Minibinder variants against ATP-dependent Clp protease proteolytic subunit

The target is the ATP-dependent Clp protease proteolytic subunit.

Target sequence: MATLICAQLLFLESENPEKDVFLYINSPGGVVTAGLSIYDTMQYIKPDVATLCMGQACSMGSLLLTAGKKGKRYALPNSRIMIHQPSGGFQGQATDIEIHAREIIELRKRLNNLYVGHTGQKLSVIESNMERDNFMGAEKALEFGLIDKVISDRSEVGKENKKSK

Starting binder: ETFFARLTRVFDDHSRENPNPTPAQLRILADRVERAFEEFGVPVEIWRNEEGTLFRYEDEPQPRLLLWPYQ

In silico complex, binder last:
Amino acid sequence: MATLICAQLLFLESENPEKDVFLYINSPGGVVTAGLSIYDTMQYIKPDVATLCMGQACSMGSLLLTAGKKGKRYALPNSRIMIHQPSGGFQGQATDIEIHAREIIELRKRLNNLYVGHTGQKLSVIESNMERDNFMGAEKALEFGLIDKVISDRSEVGKENKKSK
Amino acid sequence: ETFFARLTRVFDDHSRENPNPTPAQLRILADRVERAFEEFGVPVEIWRNEEGTLFRYEDEPQPRLLLWPYQ
Repeated sequence: MATLICAQLLFLESENPEKDVFLYINSPGGVVTAGLSIYDTMQYIKPDVATLCMGQACSMGSLLLTAGKKGKRYALPNSRIMIHQPSGGFQGQATDIEIHAREIIELRKRLNNLYVGHTGQKLSVIESNMERDNFMGAEKALEFGLIDKVISDRSEVGKENKKSK
Repeated sequence: ETFFARLTRVFDDHSRENPNPTPAQLRILADRVERAFEEFGVPVEIWRNEEGTLFRYEDEPQPRLLLWPYQ
């Protein structure tokens, strides 16, 4: 699925690099490396990527939501947004467990820094809010800096110009 | 009713009915979204697998992508 989403982002860029791409997100999350491939592609392409949470944006889904172009990150009023640290487990010899533990800790650090950049929150605030599953409604997500606007009508999405509002 | 208004209602109704949706309930939501495309005659490209369903369509003002339950 992630490879397909990345291919569609690149396709839409090739069709018209001057036109915003809209990514509607309804996701419980998923594999971090797959989510990061989508994240990187969103930052890579020339057009602005506007994001809209429809239903839920949890875990890696919330990262993709907040990774939209600043000022073009939206949620519907009944949206459920959740942030948390990455989770995982591994069975094996003690050294194998240690290797995987170091990897997930490094990944957590990387993800926290991405949320800092997109929300403007201090790292310590991100760290504490990511420690456990942190569910937010649309208005709380707006206050936290994950999104820019809570919308309920199509006229609030689309060709919005920063100068016009 | 416009197509976007229908999509908004489909998501809002489903969310109200299913505040913590299961994968099966999210599959039902995908089926409702697909039916909306059909009823409005809006051209759409659809990809589905065990992880979810991806829709790509072009509205007059902007192209659209839907990210469906990603695992």

Every structure and binding effect described here is a computational prediction rather than a measurement.

Round 1. Do Q62D and W68I together improve the starting binder's affinity for the target? Prediction: Yes, affinity improves greatly, and this variant becomes the current lead. On the binder's third strand, Asp62 keeps the contact Gln62 has with target Phe22 and adds a hydrogen bond to the backbone of target Asp20, despite their like charges. Ile68 only grazes target Asn26, where the tryptophan rests against it. Elsewhere, binder Asp12, Pro21 and Leu26 reach target Asn78, Gln56 and Pro28, respectively. Removing a bulky ring may let the binder settle differently, but neither mutation can be credited alone.

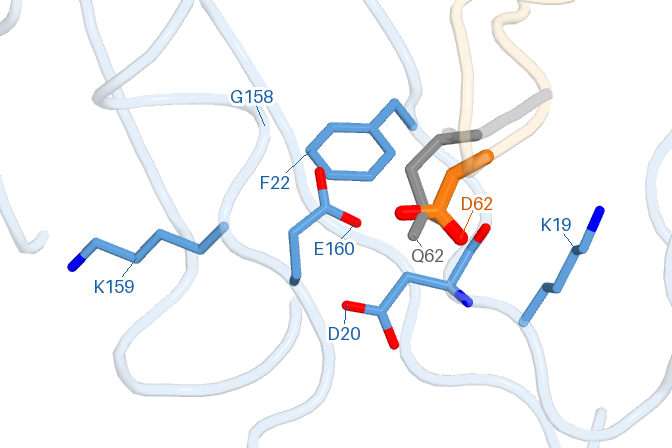
Q62D, with the old side chain gray, the new one orange, and target residues including Lys19, Asp20 and Phe22 blue. In every panel, a dashed line is a polar contact in that particular model; the text counts only contacts that most of the models share.

Round 2. Is the variant with L29Y and D62S going to bind the target worse? Prediction: Yes, far worse, so the current lead stays. Tyr29, in the binder's second helix, hydrogen-bonds to target Asn26, which leucine hardly reaches. Binder Ser62 keeps the bond to target Asp20 but leaves Phe22, and binder Asp12 loses its bond to target Asn78. Those losses or the tyrosine's bulk could be responsible.

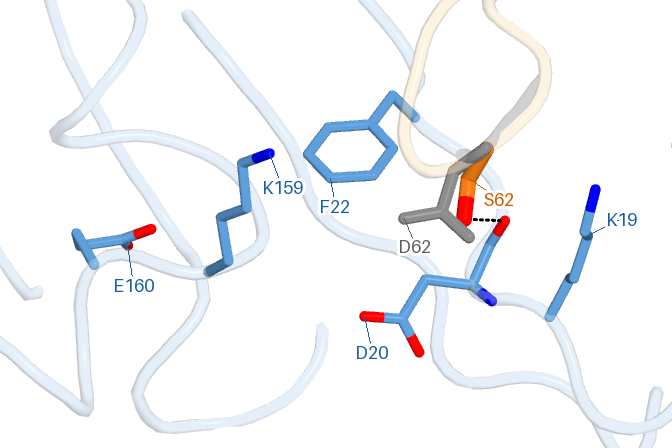
D62S beside target Lys19, Asp20 and Phe22.

Round 3. Does the variant with F11E and L54H retain, exceed or fall short of the current lead's binding? Prediction: It falls far short and is dropped. In the current lead, Phe11 of the first helix lies against target Asn26 and Met54, and Leu54 of the second strand meets target Leu4, Ile5 and Gln8. The variant cannot be placed reliably on the target, plausibly because polar side chains suit these largely nonpolar patches poorly.

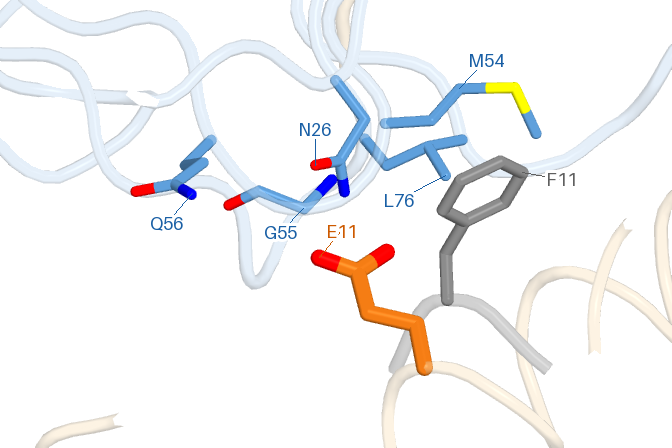
F11E laid onto the current lead's pose, near target Asn26, Met54 and Leu76.

Round 4. How should the D62Y variant rank against the current lead in binding the target? Prediction: About level with it, and Asp62 is kept. The tyrosine gives up the hydrogen bond to target Asp20, but also removes the like-charge pairing and lies across target Lys19, Asp20 and Phe22. Neither that bond nor a negative charge appears essential here.

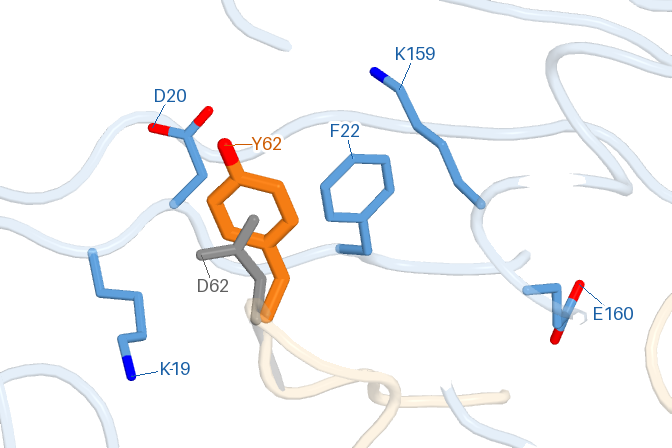
D62Y with target Lys19, Asp20 and Phe22.

Round 5. Should I expect N49I and Q71M to boost binding? Prediction: No, expect little change, and neither is carried forward. Ile49, on the binder's first strand, makes fuller contact with target Met1 than asparagine does. At the binder's tail, Met71 skims target Pro28, Gly29 and Gly30 just as glutamine does. Extra nonpolar surface at these spots seems to add little.

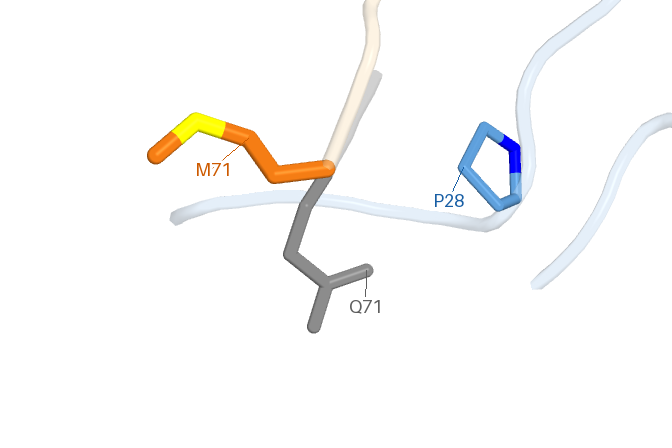
Q71M near target Pro28.

Round 6. Would the variant with D12T and D62R bind less well than the current lead? Prediction: Yes, less well, so it is set aside. In the binder's first helix, Thr12 touches target Asn78 without the aspartate's hydrogen bond. Binder Arg62 trades the bond to the backbone of target Asp20 for a salt bridge with that residue, while binder Phe4 loses target Leu76. An attractive new charge pair does not guarantee a better interface overall.

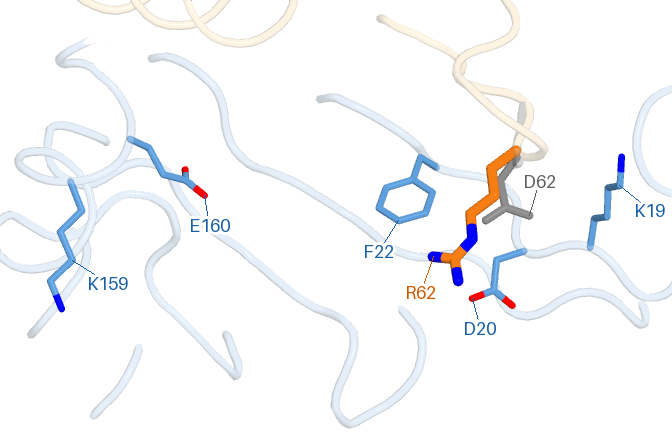
D62R beside target Lys19, Asp20 and Phe22.

Round 7. Could you tell me whether F11L and L67F improve affinity? Prediction: No, affinity drops, and the current lead stands. Binder Leu11 keeps the phenylalanine's partners, target Asn26 and Met54. On the third strand, Phe67 still touches target Met1 and Ile5, but loses the backbone hydrogen bonds that Leu67 makes with target Tyr24 and Asn26. The larger ring may disturb this strand pairing, although the first helix also changes, with Phe4 leaving target Tyr24 and Leu76.

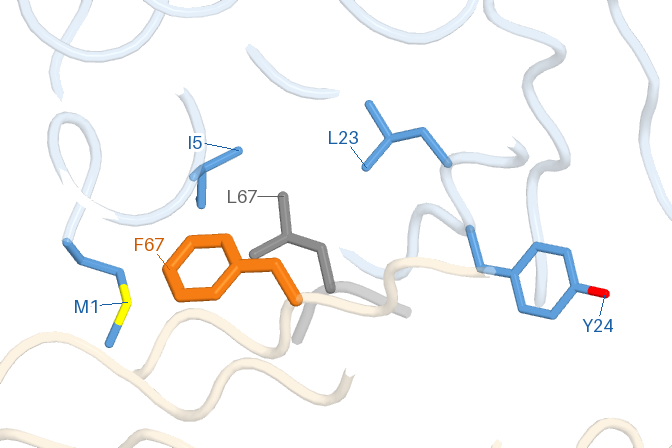
L67F among target Met1, Ile5, Leu23 and Tyr24.

Round 8. Is the variant with E51K and T53I going to bind worse? Prediction: No, about equally, and neither mutation is kept. Glu51, in a binder loop, rests on target Met1 and hydrogen-bonds to its backbone, whereas Lys51 scarcely reaches it. Binder position 53, on the second strand, only brushes Met1 with either side chain. The glutamate's bond therefore looks dispensable.

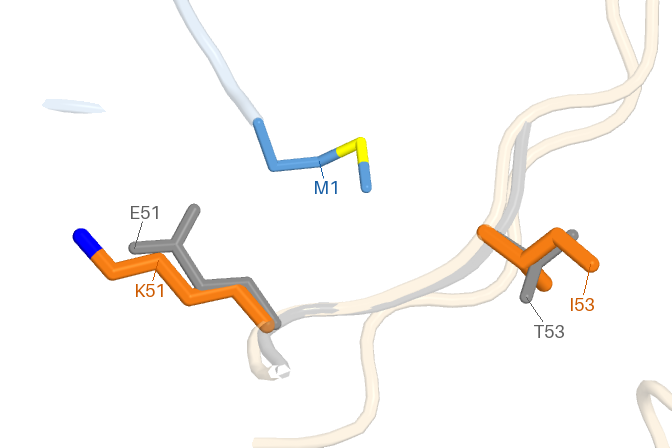
E51K and T53I near target Met1.

Round 9. Does the variant with E51Q and R64G match, exceed or fall short of the current lead's binding? Prediction: It falls short by a wide margin and is discarded. Binder Gln51 preserves the contacts with target Met1. On the third strand, Arg64 lies against target Phe22 and Tyr24 and hydrogen-bonds to the latter, and glycine gives up nearly all of this. The salt bridge from binder Asp59 to target Arg154 also goes. R64G is the likelier cause, especially as glycine tends to loosen a strand, but it is not tested alone.

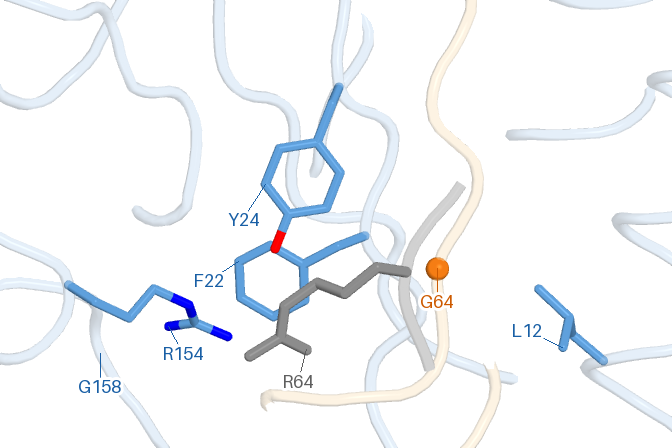
R64G with target Leu12, Phe22, Tyr24 and Arg154.

Round 10. Where should the variant with E51L and D62K rank against the current lead in binding? Prediction: Below it, so nothing is carried forward. Binder Leu51 loses the bond to target Met1, and binder Lys62 keeps target Phe22 but no longer engages Asp20. Target Arg154 also parts from binder Phe4 and Asp59. As in round 6, a positive residue at 62 accompanies a decline, though a second mutation clouds both cases.

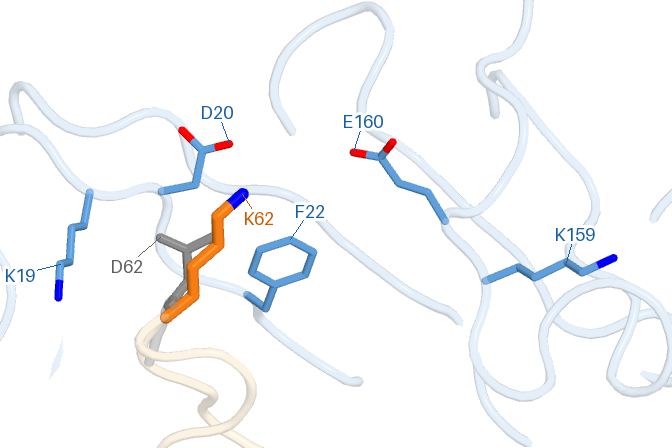
D62K near target Lys19, Asp20 and Phe22.

Round 11. Should I expect a boost in binding from D12S and D62N? Prediction: No, expect no real change, and both aspartates stay. Binder Ser12 has no lasting target contact, so the hydrogen bond to target Asn78 is gone. Binder Asn62 retains target Phe22 and the bond to the Asp20 backbone, without the charge repulsion. This suggests that losing the Asn78 bond does not by itself explain the earlier declines.

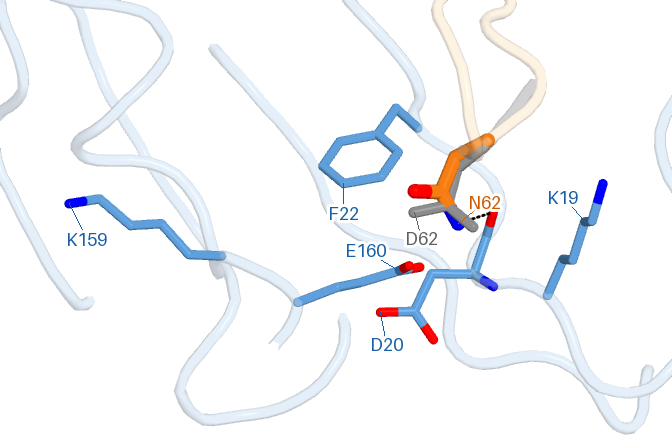
D62N beside target Lys19, Asp20 and Phe22.

Round 12. Would the variant with W47S and Q71F bind less well than the current lead? Prediction: Yes, much less well, and it is dropped. Trp47, on the binder's first strand, covers Leu4 and Gln8 of a target helix, which the small serine can hardly reach. Binder Phe71 gains closer contact with target Gly30, while binder Pro21 and Pro69 lose target Gln56 and Ser27. Removing the tryptophan's broad surface is a plausible cause, though this pair cannot establish it.

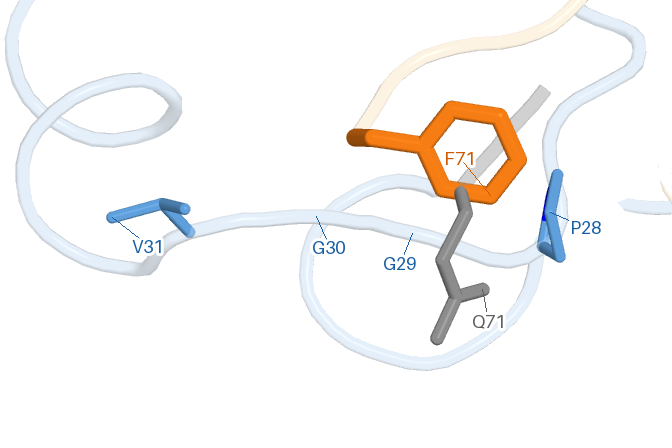
Q71F with target Pro28, Gly29, Gly30 and Val31.

Round 13. Does E51D improve the binder's affinity for the target? Prediction: No, affinity drops sharply, and Glu51 stays. Aspartate keeps the charge on a shorter side chain, yet the modelling finds no dependable bound arrangement. Lost reach to target Met1 is not a sufficient reason, since Lys51 gives up that bond in round 8 without a decline. The contacts do not explain this result.

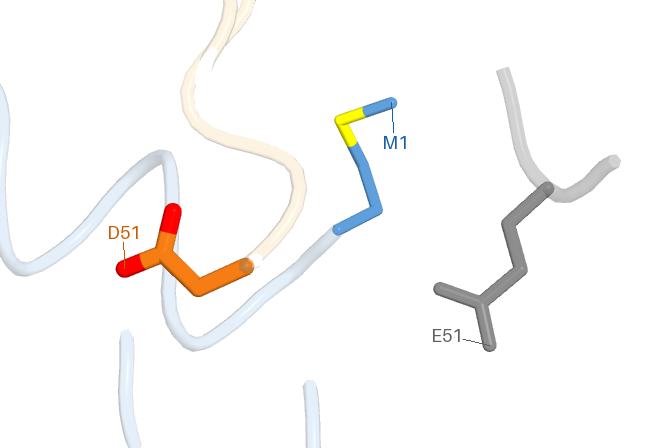
E51D laid onto the current lead's pose, beside target Met1.

Round 14. Is the variant with Q71F alone going to bind worse? Prediction: No, about equally, and Gln71 is kept. Like the glutamine, the phenylalanine only skims the target loop at Gly29 and Gly30. This points to W47S as the main source of the large predicted loss in round 12.

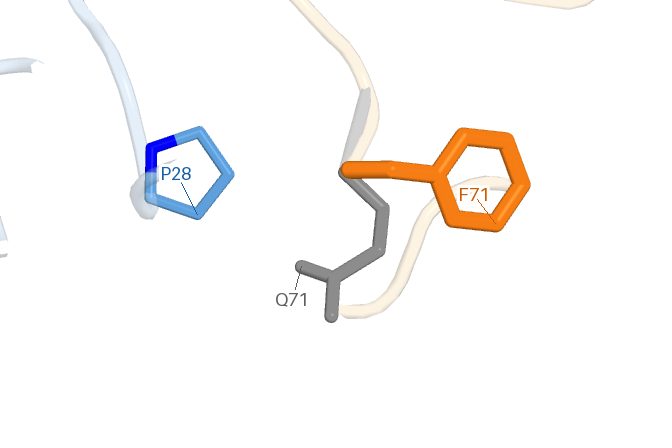
Q71F near target Pro28.

Round 15. Does the variant with D62E and L67V retain, exceed or fall short of the current lead's binding? Prediction: It retains it, and the current lead is unchanged. Binder Glu62 stays against target Phe22 but loses the bond to Asp20. Binder Val67 leaves target Met1, nestles among Ile5, Leu23 and Ile25, and keeps the backbone bonds to Tyr24 and Asn26. The contrast with Phe67 suggests that this position suits an aliphatic side chain that leaves the strand pairing intact.

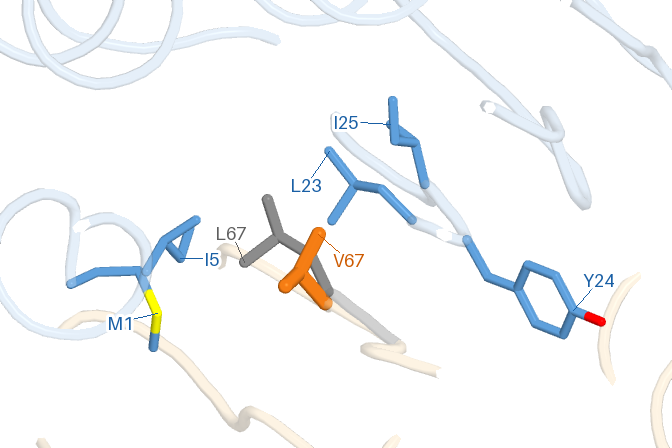
L67V among target Met1, Ile5, Leu23, Tyr24 and Ile25.

Round 16. How should the F4R variant rank against the current lead in binding? Prediction: Far below it, so Phe4 stays. This ring in the binder's first helix sits among target Tyr24, Leu52, Leu76, Asp153 and Arg154. Arginine abandons them for target Val157, and the salt bridge from binder Asp59 to target Arg154 is lost. A positive charge probably fits badly in a partly hydrophobic pocket already bordered by an arginine.

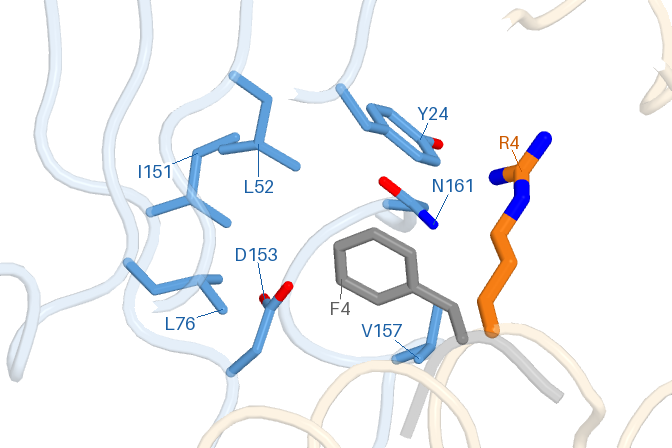
F4R with target Tyr24, Leu52, Leu76, Asp153 and Val157.

Round 17. Should I expect I68H to boost binding? Prediction: No, expect a steep decline, and Ile68 is kept. The isoleucine makes only glancing contact with target Asn26, and the variant has no trustworthy placement, so direct contacts offer no explanation. Isoleucine favors strand conformations and may support the binder's own shape better than histidine does.

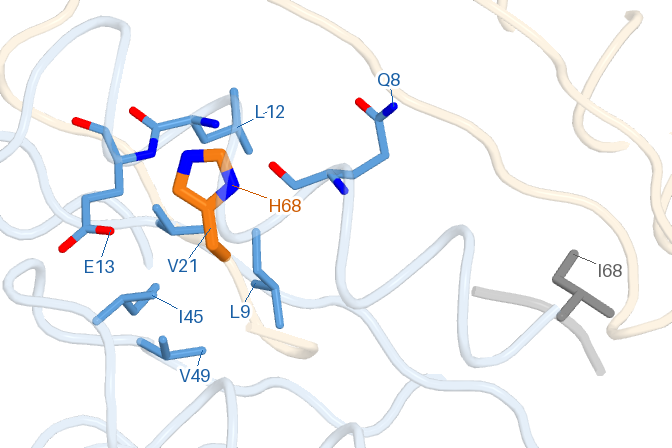
I68H laid onto the current lead's pose, with target Gln8, Leu9, Leu12 and Val21 among the residues drawn.

Round 18. Would the P21A variant bind less well than the current lead? Prediction: No, about as well, and the proline stays. Pro21, in a binder loop, leans on target Gln56, while alanine makes no consistent contact. That interaction seems to contribute little.

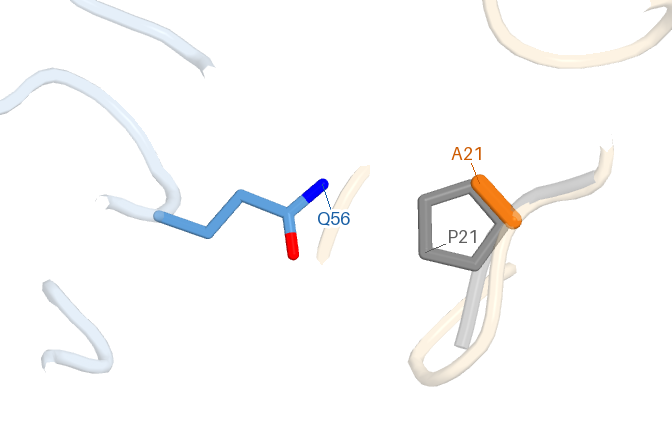
P21A near target Gln56.

Round 19. Could you tell me whether P69Q improves affinity? Prediction: Yes, affinity improves, and this variant becomes the current lead. On the binder's third strand, Pro69 simply rests against target Ser27. Gln69 keeps that contact, hydrogen-bonds to Ser27 and forms a backbone-to-backbone bond with target Asn26. Proline lacks a backbone amide hydrogen, so replacing it probably lets the strand pairing extend farther.

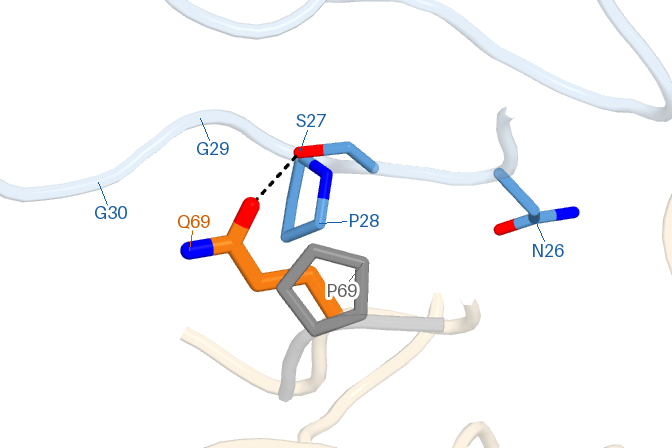
P69Q beside target Asn26, Ser27 and Pro28.

The best design overall carries Q62D, W68I and P69Q and is predicted to bind far better than the start.

Final binder: ETFFARLTRVFDDHSRENPNPTPAQLRILADRVERAFEEFGVPVEIWRNEEGTLFRYEDEPDPRLLLIQYQ

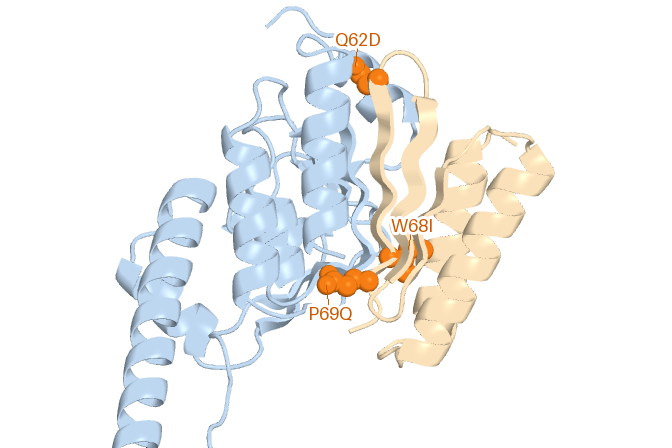
The whole final complex, with the target pale blue, the binder pale orange and the side chains that differ from the start as orange spheres.

The predictions favor a binder whose third strand pairs with the target strand running from Phe22 to Asn26, through the backbones of binder Pro63, Leu65, Leu67 and Gln69. Along that binder strand, they favor leucine or valine at 67, isoleucine over histidine at 68, glutamine over proline at 69, and probably Arg64 lying over target Phe22 and Tyr24. Around the strand, they favor large nonpolar side chains: binder Phe4 in the pocket at target Tyr24, Leu52 and Leu76, and binder Trp47 against target Leu4 and Gln8. Binder Phe11 and Leu54 seem to serve similarly, on the evidence of paired mutations only.

The predictions tolerate alanine at binder position 21, methionine or phenylalanine at 71, and aspartate, glutamate, asparagine or tyrosine at 62. They argue against charged or small polar residues at the nonpolar anchors and against aspartate at 51. With less certainty, they also disfavor glycine at 64, an aromatic ring at 67 and a positive charge at 62.